# Editing a minibinder against ribosome-binding factor A

The site on ribosome-binding factor A from Fibrobacterota posed a mixed chemical problem: charged side chains, small hydroxyl groups and exposed nonpolar residues lay close together, and a binder had to accommodate them all.

Target sequence: MSRRTDRLDEQFREEISKLLQKGLKDPRVSSLTSITRVEITDDLSYAKIMVSVMGSDKEKRDTLIGLKNSAGFIRTVLGKALKIRKIPEMNFVLDENLEHAMHIESILADLKQKGEL

Starting 91-residue minibinder: SPEEEAEAKRKYRDVRDSVLTLQDNARMLLKIVKDPKQRKILKKSLKLLNKIKRLLEGVKTIAEFYKIYAKYGPKFLQRIYAIFYAIAKSQ

Here is the predicted structure of the unmutated complex.
Amino acid sequence: MSRRTDRLDEQFREEISKLLQKGLKDPRVSSLTSITRVEITDDLSYAKIMVSVMGSDKEKRDTLIGLKNSAGFIRTVLGKALKIRKIPEMNFVLDENLEHAMHIESILADLKQKGEL
Amino acid sequence: SPEEEAEAKRKYRDVRDSVLTLQDNARMLLKIVKDPKQRKILKKSLKLLNKIKRLLEGVKTIAEFYKIYAKYGPKFLQRIYAIFYAIAKSQ
């Protein structure tokens, strides 16, 4: 992985995150969607966009569909913002790393007991 | 060792990406959450996440990273996520 693609990964994450905070038109995209990581191929042909969705399995599936539907618009915004001529084709995949905790209720109970909620 | 360095770099990236995700989550929730107590929790959490981000940016050695990791590693960040999840669900 080259230094140029590493920097571009971070720029993509930042620009897509800004766009999500402004909101996309597609109602299937949850307002609680975050970009966790971007991985761009060295030849700039493809970008893996890893997303976290704070919601149900249906909201996660719908968000991925909405993001895929919005990919053309997102690529246009990235091209203008980053002033690059070749914009990779984007593949949106779920990242559930932070949601991995199977004991959310026990974590919340512990936080309430300690007064952190 | 090269193996220790590689493992530390992987953990560093994972923690950094988690912090960035939680920062985004807090900012998005602050746009929709109206309850003053919940907003205060979100703002305090965002300030802490910003501090952790700056600590990570200043890391120069594996030992420095693992001091941060011991305090602000995956278990700690998952607890922040659980708080944000509870706030989001209550909307």

All structures and binding effects described here were computed and would need testing by experiment. Initially, binder helix 1 ran past target Glu10, Arg13 and Arg37 toward Leu32, while helix 4 met target Met54 and the C-terminal region. Each step edited the baseline, the best binder so far.

## Step 1: Lys31→Arg

The binder bearing Lys31→Arg was predicted to stick to the target about as well as the baseline. On helix 1, lysine had hydrogen-bonded to the backbone of target Gln21, and arginine, another long donor, bonded to the same residue. The edit was not kept.

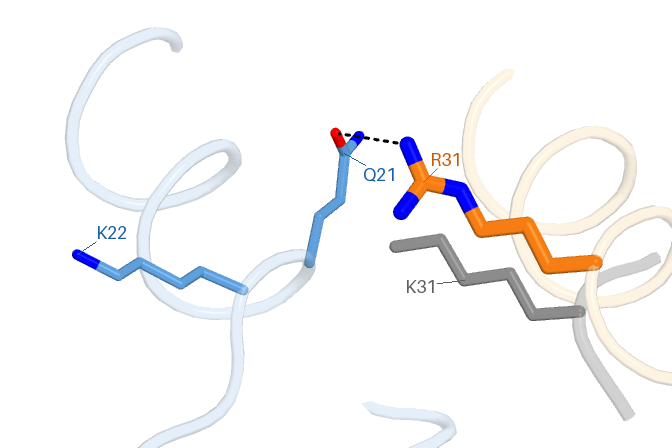
Lys31→Arg, with the old side chain gray, the new one orange, and target Gln21 and Lys22 blue. Each close-up shows one of several predicted models, with close polar atoms joined by dashes; the text follows the consensus of the predictions, so the two can differ.

## Step 2: Thr21→Ile/Tyr81→Met

The computed outcome of Thr21→Ile/Tyr81→Met for target engagement was a large loss. Thr21 on helix 1 had touched target Thr36 and Leu98. Tyr81 on helix 4 had lain against target Met54, Leu98 and Glu99, hydrogen-bonding to the last. Both edits removed hydroxyls, but the variant could not be placed reliably, leaving the cause uncertain. Both were dropped.

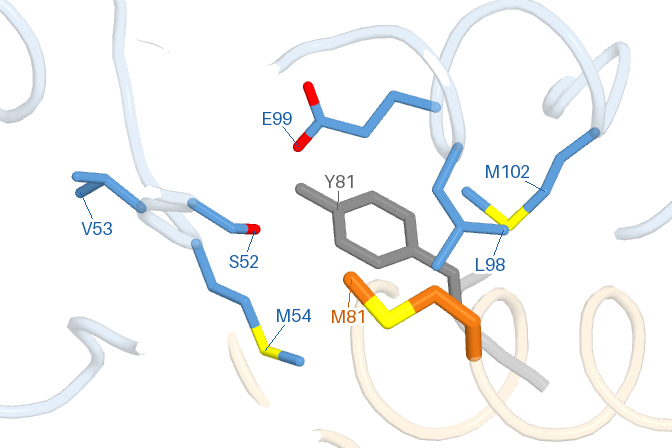
Tyr81→Met near target Met54, Leu98 and Glu99.

## Step 3: Ala82→Lys/Ala86→Ile

Ala82→Lys/Ala86→Ile left the modelled hold on the target far looser. These helix 4 alanines had rested against target Ile107 and grazed Leu108, respectively. Added bulk or charge may have disrupted that nonpolar contact, although no dependable pose emerged to show it. The baseline stood.

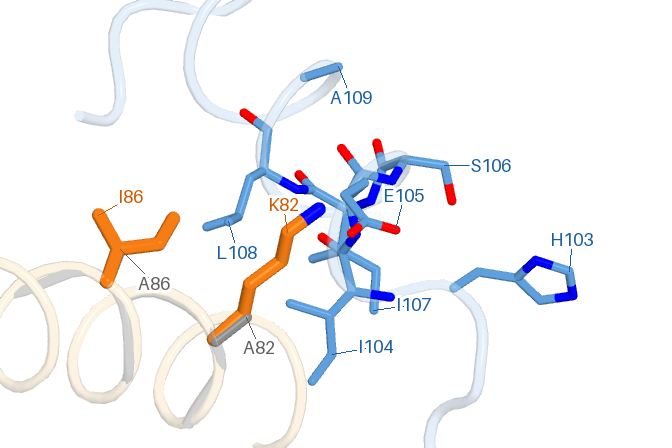
Ala82→Lys/Ala86→Ile laid onto the earlier pose, near target Ile107 and Leu108.

## Step 4: Asp17→Leu/Asn25→Gln

With Asp17→Leu/Asn25→Gln, the binder was predicted to stick better than the baseline. On helix 1, Leu17 replaced a salt bridge to target Arg37 with packing against it. The longer Gln25 hydrogen-bonded to target Ser52 instead of Ser34 and still touched Met54. Binder Arg13 traded packing on target Arg37 for a salt bridge to Asp9, and binder Tyr81 reached target Ile104. Either edit could have supplied the gain, and both were carried forward.

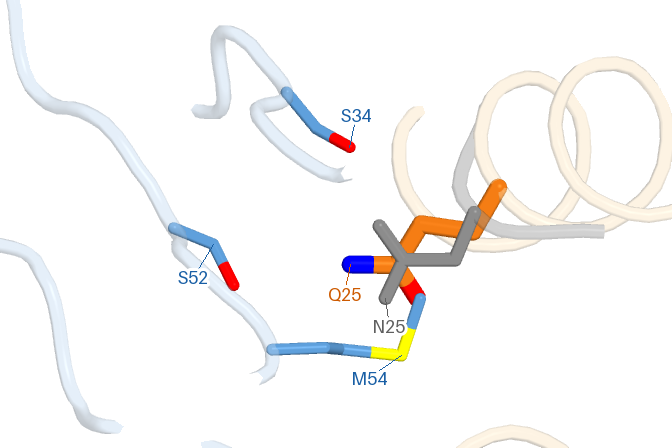
Asn25→Gln among target Ser34, Ser52 and Met54.

## Step 5: Asp14→Glu/Leu20→Tyr

The predicted result of Asp14→Glu/Leu20→Tyr was a large loss of binding. On helix 1, Glu14 preserved the salt bridge to target Arg37. Tyr20 still touched target Arg13 but lacked the backbone hydrogen bond that Leu20 had made to it, while binder Asp24 gained a bond to target Ser17. The bulky ring may have shifted the helix, but its effect was not isolated. Neither edit was retained.

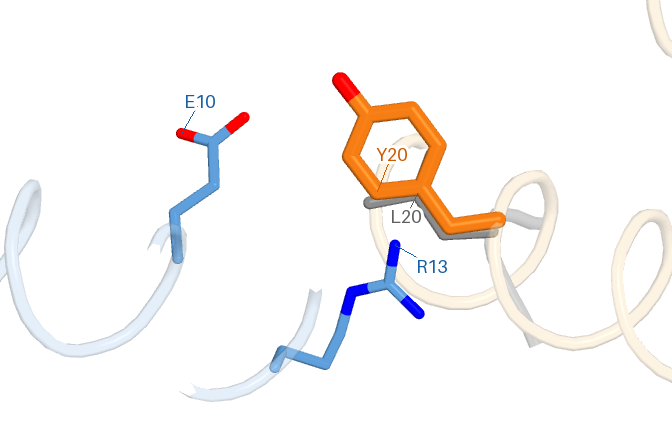
Leu20→Tyr beside target Glu10 and Arg13.

## Step 6: Arg16→Lys/Asp24→Tyr

Arg16→Lys/Asp24→Tyr left the computed hold about as it was. These helix 1 positions lost their salt bridges to target Glu10 and Arg13, and contacts farther along, with target Thr33 and Gln21, also disappeared. Tyr24 settled against target Ser17 and Ser34, perhaps compensating. The baseline was unchanged.

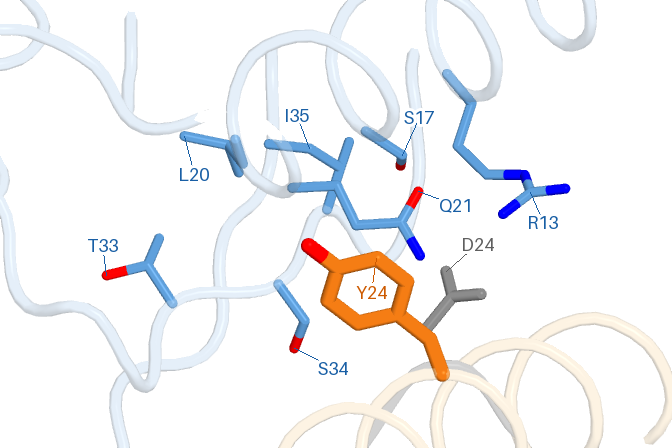
Asp24→Tyr near target Arg13, Ser17 and Ser34.

## Step 7: Lys31→His

The binder bearing Lys31→His was expected to bind about as well as the baseline. The shorter histidine lost the hydrogen bond to the target Gln21 backbone and found no lasting partner, suggesting that this bond contributed little. Lysine stayed.

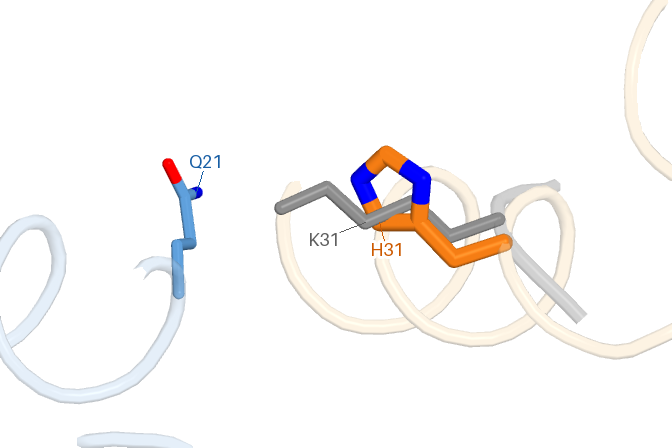
Lys31→His with target Gln21.

## Step 8: Gln25→His

The modelled outcome of Gln25→His for engagement was essentially no change. Histidine preserved the hydrogen bond to target Ser52 and the contact with Met54, and also leaned on Ser34, apparently standing in for the amide. New hydrogen bonds from binder Asp24 to target Ser34 and binder Gln78 to the target Asn97 backbone brought no evident benefit. Glutamine stayed.

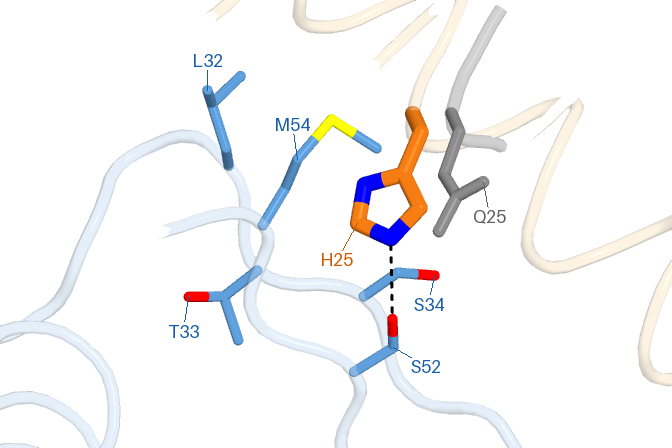
Gln25→His among target Ser34, Ser52 and Met54.

## Step 9: Met28→Leu

Met28→Leu made the predicted hold tighter. On helix 1, methionine had touched target Leu32 and Thr33; leucine fitted against target Gln21 and Leu32, and binder Asp24 gained a hydrogen bond to target Ser17. The compact, less flexible side chain may have seated the helix better. This edit entered the baseline.

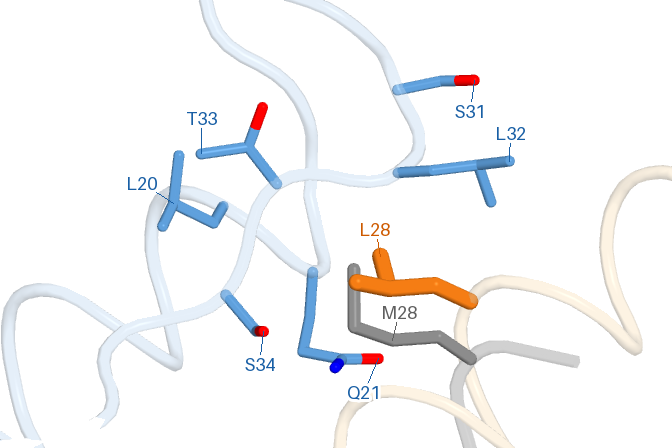
Met28→Leu near target Gln21, Leu32 and Thr33.

## Step 10: Lys9→Arg/Ile32→Lys

The binder carrying Lys9→Arg/Ile32→Lys was computed to stick about as well as the baseline. On helix 1, position 9 had no persistent contact before or after. Lys32 touched target Leu32 as isoleucine had, presumably through its hydrocarbon stem. Neither edit was kept.

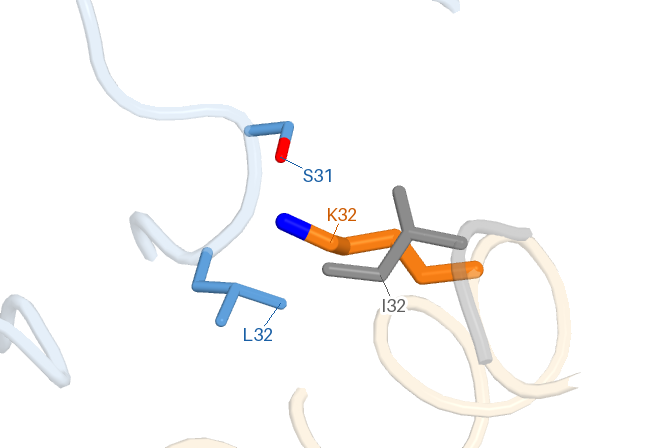
Ile32→Lys beside target Ser31 and Leu32.

## Step 11: Lys9→Arg

The outcome of Lys9→Arg alone was no appreciable change in predicted engagement. Arginine now reached target Met1, possibly too mobile a terminus to matter. Binder Gln78 picked up target Ala101, while binder Tyr85 lost target Ile104. The baseline stood.

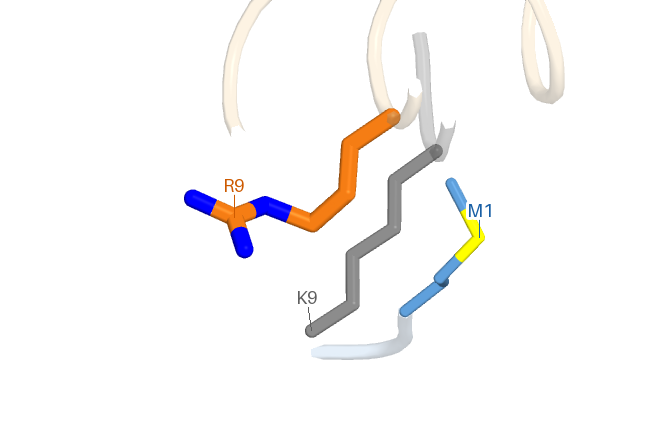
Lys9→Arg with target Met1.

## Step 12: Leu20→Arg/Ile32→Ser

Leu20→Arg/Ile32→Ser left the modelled hold much looser. Arg20 formed a salt bridge with target Glu10 and bonded to the Thr36 backbone, but put positive charge against target Arg13. Ser32 lost contact with target Leu32. Binder Asp14 and Arg16 lost their salt bridges, and Asp24 its bond to target Ser17, although helix 4 gained contacts with target Met54 and Gly55. A disturbed charge network, reduced packing or both could have been responsible. The pair was dropped.

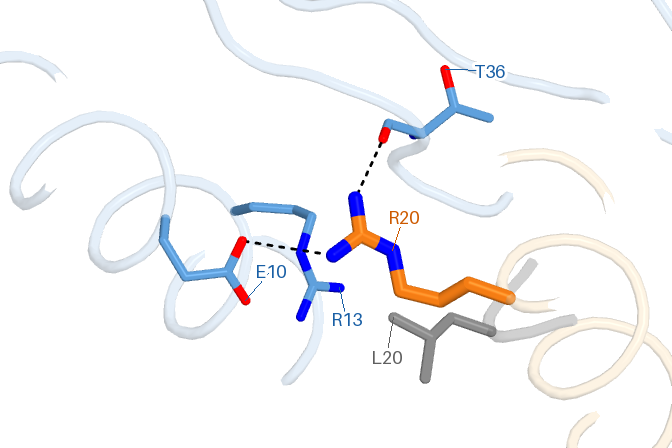
Leu20→Arg among target Glu10, Arg13 and Thr36.

## Step 13: Arg13→Ile/Ile32→Leu

With Arg13→Ile/Ile32→Leu, the binder was predicted to stick about as well as the baseline. Ile13 only brushed target Arg37, removing both a salt bridge to target Asp9 and a like-charge approach to Arg37, effects that may have cancelled. Binder Leu32 still met target Leu32, while binder Leu29 lost target Met54. Neither edit was adopted.

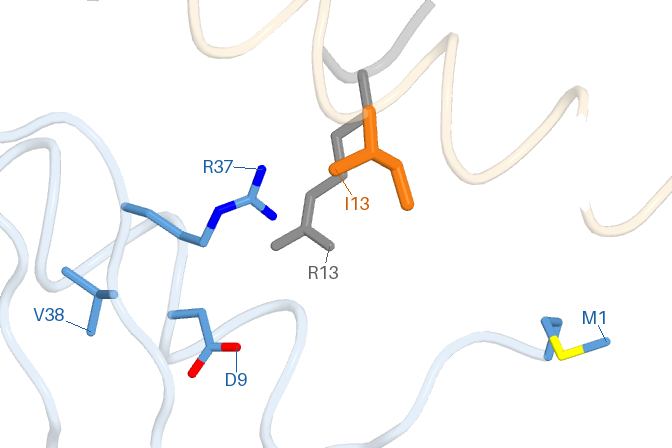
Arg13→Ile near target Asp9 and Arg37.

## Step 14: Arg79→Thr/Ala86→Tyr

The computed effect of Arg79→Thr/Ala86→Tyr on engagement was negligible. On helix 4, Thr79 removed a positive charge near target Lys114 and touched Ile107 and Leu111. Tyr86 lay against target Leu108, Lys112 and Leu117, where alanine had only grazed Leu108. These added contacts did not explain the flat result, and the baseline stood.

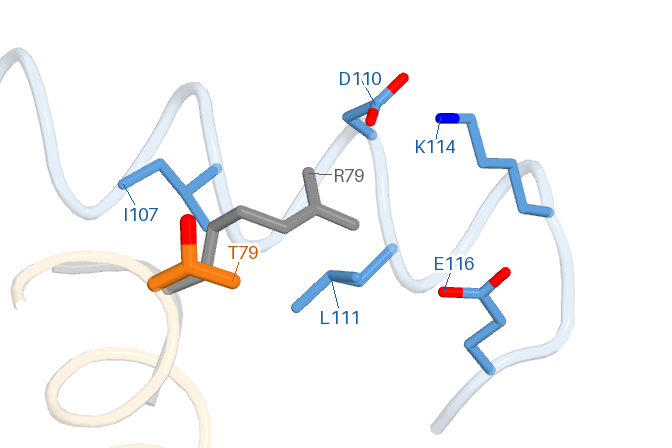
Arg79→Thr near target Ile107, Leu111 and Lys114.

## Step 15: Ser18→Gln/Gln78→Ile

Ser18→Gln/Gln78→Ile tightened the predicted hold. On helix 1, Gln18 just reached target Leu98, whereas serine had no stable partner in the baseline. On helix 4, Ile78 exchanged a glancing contact with target Leu98 for packing against Ala101 and Met102. Binder Ala82 and Tyr85 also met target Met102, with Tyr85 gaining target Glu99 and losing Ile104. Nonpolar coverage of that methionine was a plausible cause, though neither edit was tested alone. Both were carried forward.

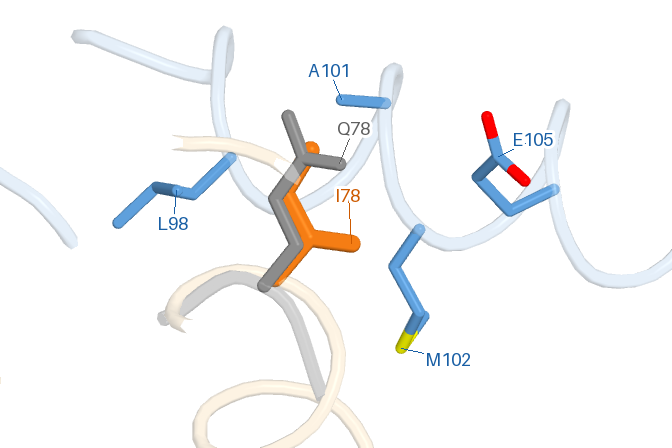
Gln78→Ile near target Leu98, Ala101 and Met102.

## Step 16: Leu20→Val/Leu28→Ile

The binder bearing Leu20→Val/Leu28→Ile was predicted to stick worse than the baseline. Val20 touched target Arg13 without the backbone hydrogen bond, and Ile28 kept target Leu32 but lost Gln21. Binder Asp24 lost its backbone bond to target Gln21, and binder Leu29 lost target Leu32 and Met54. Branching close to the backbone may have suited this helix less well than leucine's shape. Both edits were dropped.

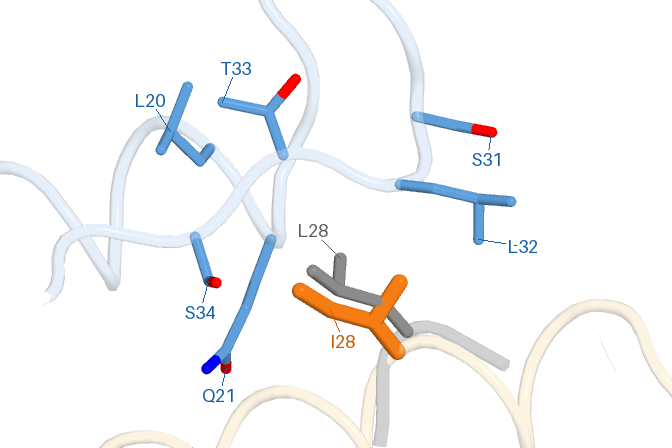
Leu28→Ile near target Gln21 and Leu32.

## The resulting design: Asp17→Leu/Ser18→Gln/Asn25→Gln/Met28→Leu/Gln78→Ile

The best design was the baseline set at step 15. It was predicted to bind far better than the starting design, with a confidently modelled interface.

Final sequence: SPEEEAEAKRKYRDVRLQVLTLQDQARLLLKIVKDPKQRKILKKSLKLLNKIKRLLEGVKTIAEFYKIYAKYGPKFLIRIYAIFYAIAKSQ

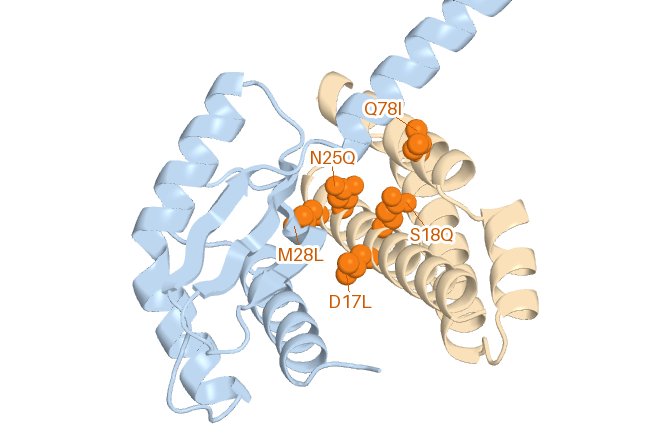
The final complex, with the target pale blue, the binder pale orange and side chains that differ from the start as orange spheres.

## What the predictions favored

On binder helix 1, the predictions favored leucines at 17, 20 and 28, against target Arg37, Arg13 and the Gln21–Leu32 pair, respectively. Only Leu28 had its benefit isolated. Binder position 25 suited glutamine or histidine, each able to hydrogen-bond to target Ser52 while touching Met54. Binder Arg13, Asp14, Arg16 and Asp24 supplied salt bridges, several of them replaceable, and positions 9, 31 and 32 tolerated some variation.

On helix 4, the favored arrangement placed nonpolar Ile78, small Ala82 and aromatic Tyr81 and Tyr85 around target Met102. Extra contact nearer the target's C-terminus brought no predicted gain.

The evidence on what to avoid came entirely from paired edits. It argued against replacing binder Thr21 and Tyr81 together with isoleucine and methionine, and against combining lysine at 82 with isoleucine at 86. Most consistently, the predictions favored keeping binder Leu20, since variants with an aromatic, a cationic or a smaller branched side chain there all fared worse.